Student: The target is OBP10 from Syrphini: MKFLIAVVVLAALASAEYQVKTREDLTKFRDECVAKLGTPQAELEKYKKWNFPDDETAHSYLHCILKKFELYDDEKGFNVEDIHKQMVGGSHADHSDDTHAKIENCAKEANAAEANVRAYRGALCFMREHLHLVQKSVHAHEHDHSQH

The starting nanobody, numbered sequentially along the chain: QVQLQESGGGLVQPGGSLRLSCAASGLTSSILLMGWFRQAPGKEREFVAMIQFIGDETDYADSVKGRFTISRDNGKNTVYLQMDSLKPEDTAVYYCAARTVAQLTAISEDELYSWGQGTQVTVSS

Tutor: The structures and binding effects here are all computed, and none is measured.

Student: How would you classify the S30G/L32W/V101I mutant?

Tutor: As affinity-reducing, by prediction. In the parent, CDR1's S30 grazes target H130 and L32 lies against target W50, while CDR3's V101 meets target M127, R128 and H130. The mutant has no reliable placement, so its contacts can't explain the loss.

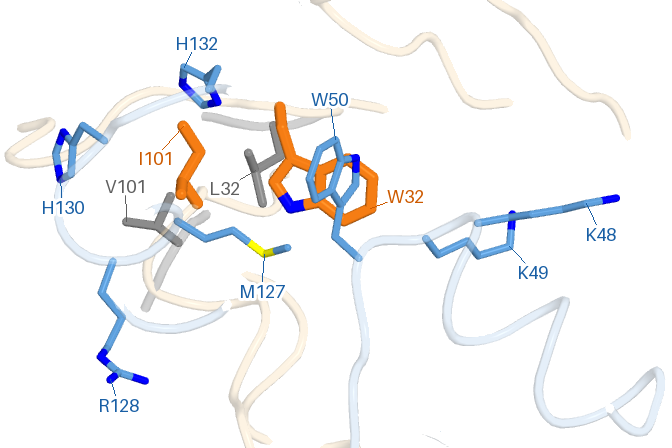
V101I and L32W on the parent's pose near target W50, M127 and R128, with old side chains gray, new ones orange and target residues blue. These views use one predicted model apiece and draw its polar contacts as dashes; a bond that most other predictions lack is treated as absent in the text.

Student: What effect does I54V/E57R/V101I have on affinity?

Tutor: Predicted affinity decreases. The substitutions shorten CDR2's I54, which touches target H132, reverse the charge of E57, which has no lasting partner, and enlarge V101. The binding geometry is too uncertain to single out a cause.

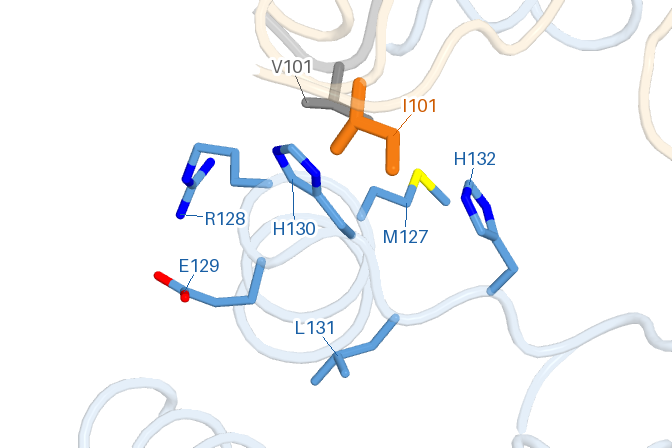
V101I on the parent's pose, beside target M127, R128 and H130.

Student: Is R99T/V101Q/Y113D predicted to bind better?

Tutor: No, predicted worse, with no dependable pose. In CDR3, R99 hydrogen-bonds to the backbone of target K49 and W50, a reach threonine probably lacks. Glutamine also makes position 101 polar, while Y113 has no steady contact to lose.

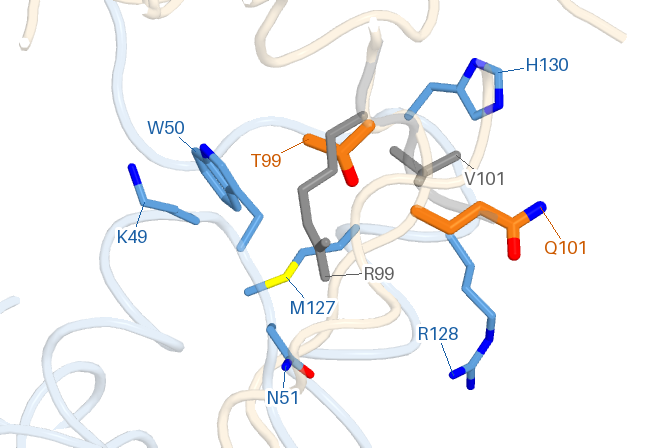
V101Q and R99T on the parent's pose, near target K49, W50 and M127.

Student: What does L32V/T105H do to the strength of the complex?

Tutor: It is predicted to weaken it. Valine may fall short of target W50, and histidine may crowd the spot where CDR3's T105 skims target N51, F52, Y120 and L124. Without a trustworthy pose, both are guesses.

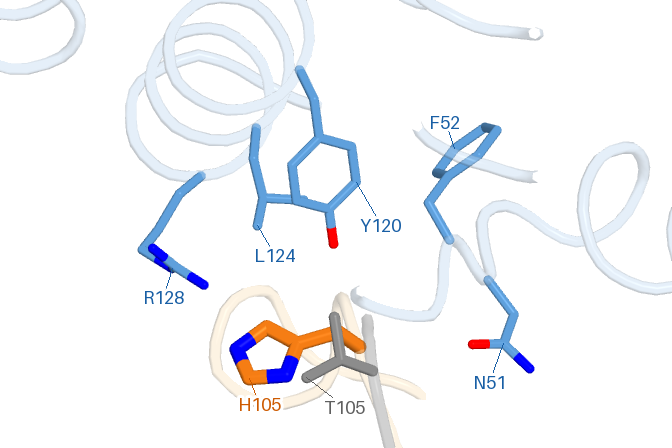
T105H with target N51, F52, Y120 and L124.

Student: Where does G55F/R99K/L112F fall?

Tutor: Among the affinity-enhancing, as modelled, and it becomes the parent. CDR2's G55 hardly reaches the target, whereas F55 rests on target R23, L26 and V134 and hydrogen-bonds to R23 through its backbone. Binder K99 trades arginine's hydrogen bonds for contact with target W50. CDR3's F112 keeps leucine's contact with target N51, which gains hydrogen bonds from the backbone of binder L104 and A106. The added packing and bonding plausibly help, though the substitutions can't be credited separately.

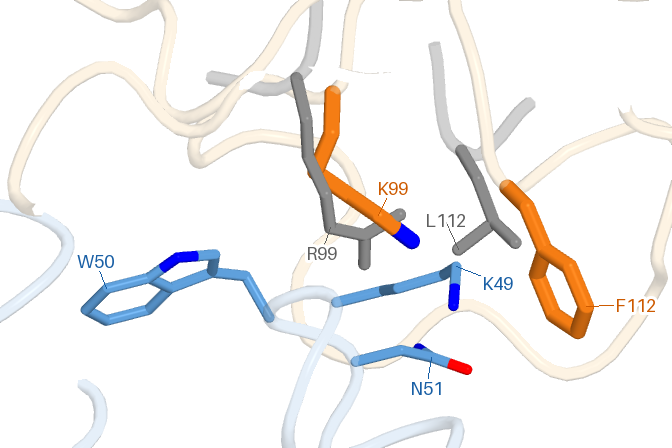
R99K and L112F beside target K49, W50 and N51.

Student: How does affinity respond to L32Y/T105Q/Y113Q?

Tutor: Computed affinity falls. Binder Y32 keeps target W50 and adds L131, but Q105 loses threonine's contact with target L124, and Q113 no longer brushes target K49. The pose shifts, costing binder Q52 its hydrogen bonds to target K48 and W50, and binder K99 its contact with W50. Those losses may outweigh the ring's gain.

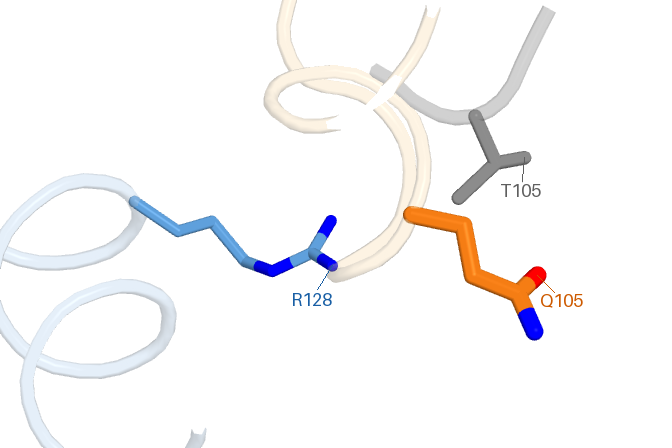
T105Q near target R128, with the parent laid onto the mutant's pose.

Student: Should V101E/L104E/Y113A be the better binder?

Tutor: No, it is predicted comparable, so the parent stays. Binder E101 forms a salt bridge with target R128 and a hydrogen bond with H132. But E104 gives up leucine's hold on target W50, L124 and M127, along with its backbone bonds to N51 and F52, and A113 touches nothing consistently. The pose shifts, and gains and losses may cancel.

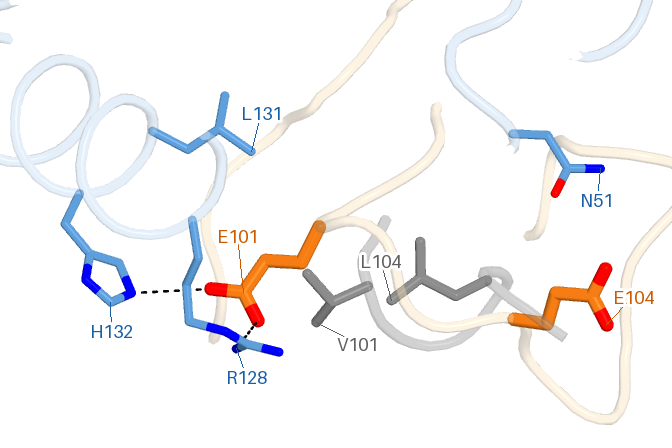
L104E and V101E with target N51, R128 and H132, the parent laid onto the mutant's pose.

Student: Does F55H/D56E/E57Q change the strength of the complex?

Tutor: The prediction is a much weaker complex, with no settled pose. In the parent's CDR2, D56 pairs with target K136 and E57 with target R23. Glutamine can't form that salt bridge, glutamate lengthens the neighboring acid, and histidine is more polar than F55. Any of these could contribute.

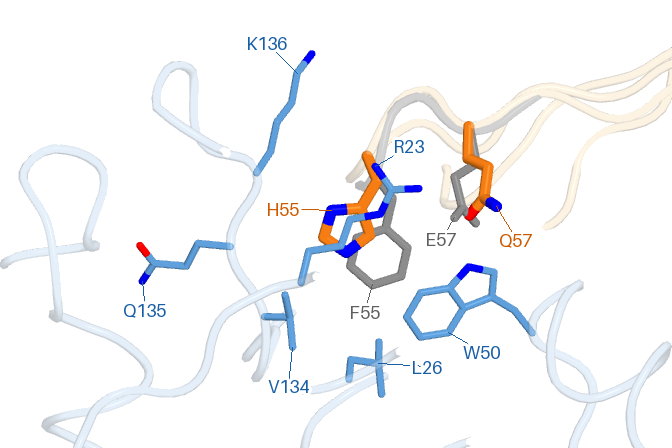
F55H and E57Q on the parent's pose, near target R23, L26 and V134.

Student: Which class does L33Q/E57W/F112T belong in?

Tutor: Strongly affinity-reducing, by prediction. It replaces CDR1's L33, which leans on target K49, the acid paired with target R23, and the ring against target N51. Losing charge pairing and packing together may be the cost, though the mutant can't be placed reliably.

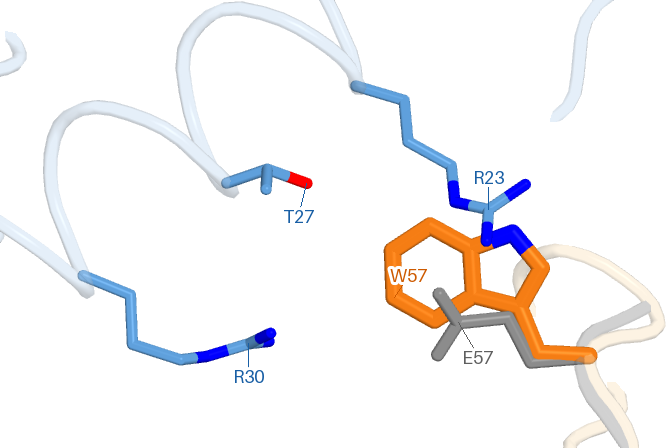
E57W on the parent's pose, near target R23, T27 and R30.

Student: What happens to affinity with L32N/L33V/D56P?

Tutor: It is expected to decrease. The nanobody docks differently, with positions 32 and 33 leaving target W50 and K49. Binder P56 meets target T22, R23 and F69, but the salt bridge to K136 is gone. Smaller or more polar CDR1 side chains may anchor the loop less well.

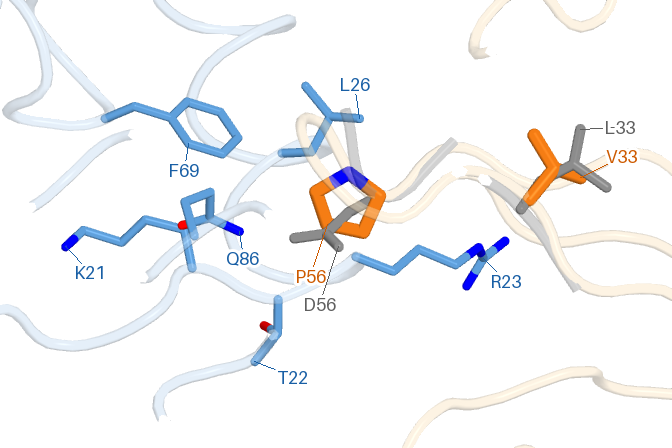
D56P and L33V with target T22, R23 and F69, the parent laid onto the mutant's pose.

Student: Is L32V/T105V predicted to beat the parent?

Tutor: No, predicted worse. Binder V32 contacts target L131 instead of W50, and V105 only grazes target L124. The backbone bonds from binder L104 and A106 to target N51 also vanish. Valine is about threonine's size, so the missing hydroxyl may matter, but this pair doesn't isolate it.

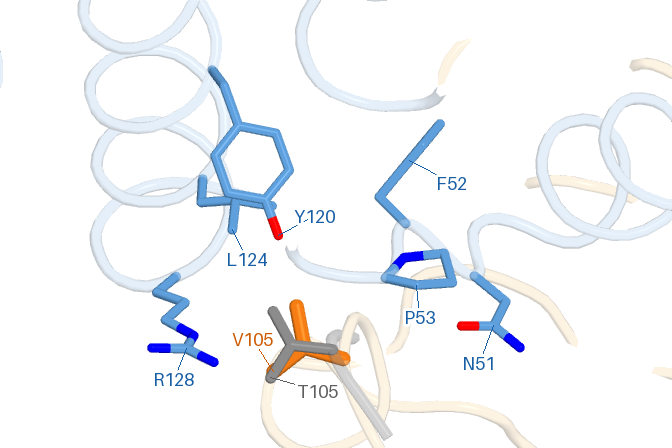
T105V beside target N51, F52, Y120 and L124.

Student: What does S30G/L32W do to the complex?

Tutor: It greatly strengthens it in the prediction, giving a new parent. Leucine touches only target W50, while binder W32 spans W50, M127 and L131, a hydrophobic surface that suits a broad ring. Binder G30 makes only glancing contacts, though it may let the loop adjust. The pose shifts, and binder Q52 trades its hydrogen bonds for packing against target W50. Both substitutions were in the first mutant, so their value evidently depends on the surrounding sequence.

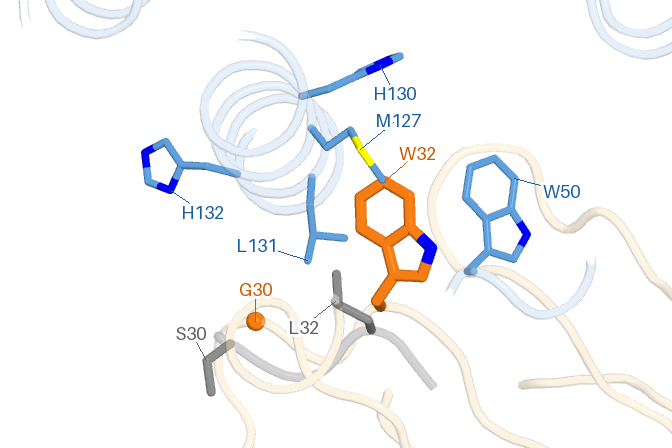
L32W and S30G with target W50, M127, H130 and L131.

Student: How would you class F55K/F112A?

Tutor: As sharply affinity-reducing, in the prediction. In this parent, F55 lies against target H130, and F112 against target K46 and N51. Both rings go, with alanine leaving little to fill the space. No clear pose emerges to show which matters more.

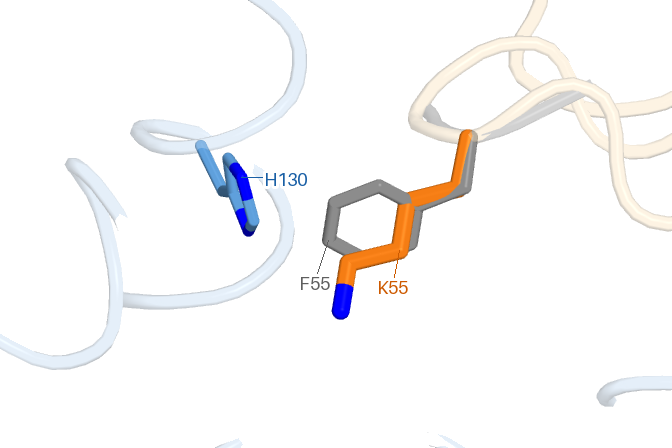
F55K on the parent's pose, beside target H130.

Student: What is the effect of L33W/F55L/V101I?

Tutor: Predicted affinity increases, and this mutant is the new parent. Binder W33 keeps leucine's contact with target W50 and adds a hydrogen bond to the backbone of target K49. Binder I101 reaches target L131 as well as R128. These gains may offset L55 losing touch with target H130, so a ring at 55 appears dispensable here.

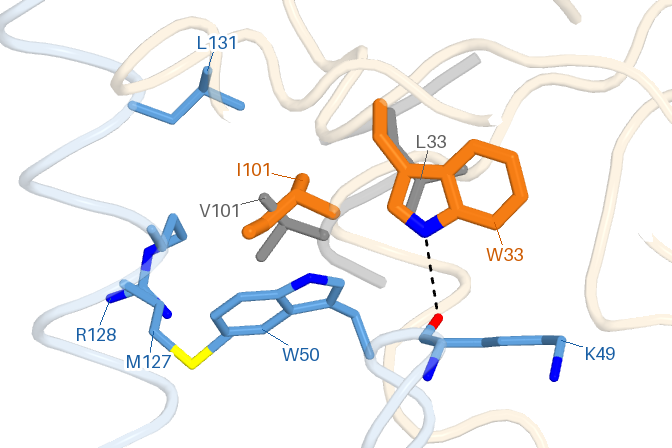
V101I and L33W with target K49, W50, R128 and L131.

Student: Is W32V/T105V/F112Y expected to bind better?

Tutor: No, predicted far worse. Binder V32 keeps target W50 but loses M127 and L131. Binder V105 leaves target L124, Y112 keeps target N51 but not K46, and L104 loses target M127. The thinner hydrophobic coverage likely explains much of the drop.

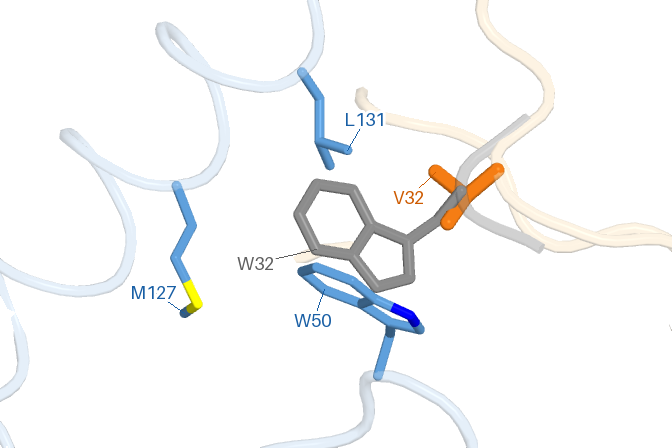
W32V with target W50, M127 and L131.

Student: And what does G30S/W32V/K99R do to its strength?

Tutor: It weakens the modelled complex greatly, leaving no credible pose. Serine and arginine restore starting residues, the latter replacing a lysine that now hydrogen-bonds to target N51. Valine again removes the ring spanning target W50, M127 and L131. That shared substitution is suggestive, but never appears alone.

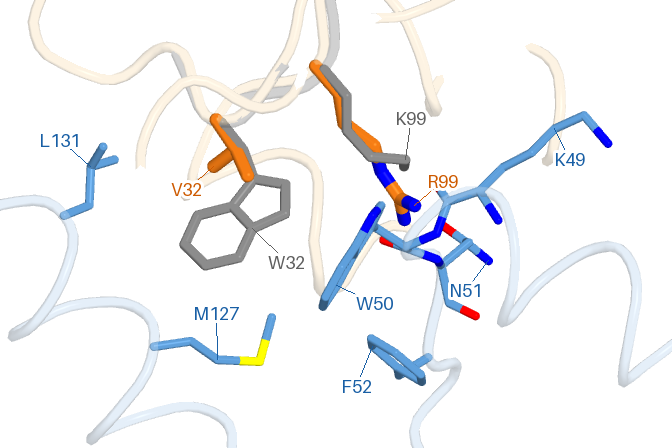
K99R and W32V on the parent's pose, near target W50, N51, M127 and L131.

Student: Which design is best overall?

Tutor: The one carrying S30G/L32W/L33W/G55L/R99K/V101I/L112F. It is predicted to bind far better than the start, with a confidently modelled interface: QVQLQESGGGLVQPGGSLRLSCAASGLTSGIWWMGWFRQAPGKEREFVAMIQFILDETDYADSVKGRFTISRDNGKNTVYLQMDSLKPEDTAVYYCAAKTIAQLTAISEDEFYSWGQGTQVTVSS

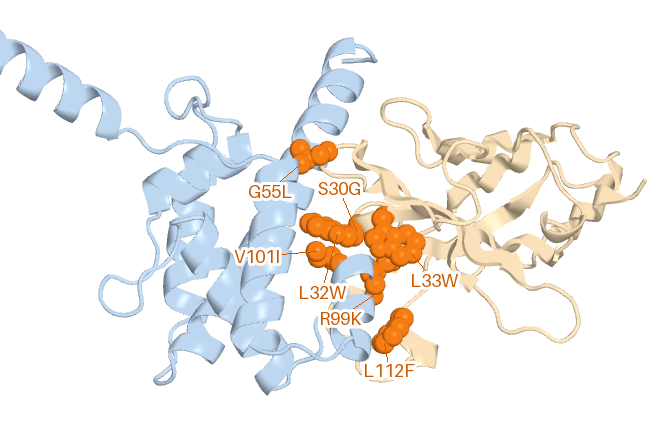
The whole final complex, with the target pale blue, the binder pale orange and side chains that differ from the start as orange spheres.

Student: So what does this target want from a binder?

Tutor: The predictions favor hydrophobic cover over target W50 and the helical patch of L124, M127 and L131. The binder supplies it with tryptophans at 32 and 33, isoleucines at 54 and 101, and leucine at 104, while M50 and Q52 also flank target W50. Around target N51 they favor binder K99, F112 and a CDR3 backbone that hydrogen-bonds to N51 and F52, with threonine kept at 105 against target L124. An acid at binder 57 complements target R23.

They disfavor mutants that shrink binder 32 or 112, replace T105 or remove the charge at 57. Since substitutions always come in groups, these are preferences to recheck in each new parent.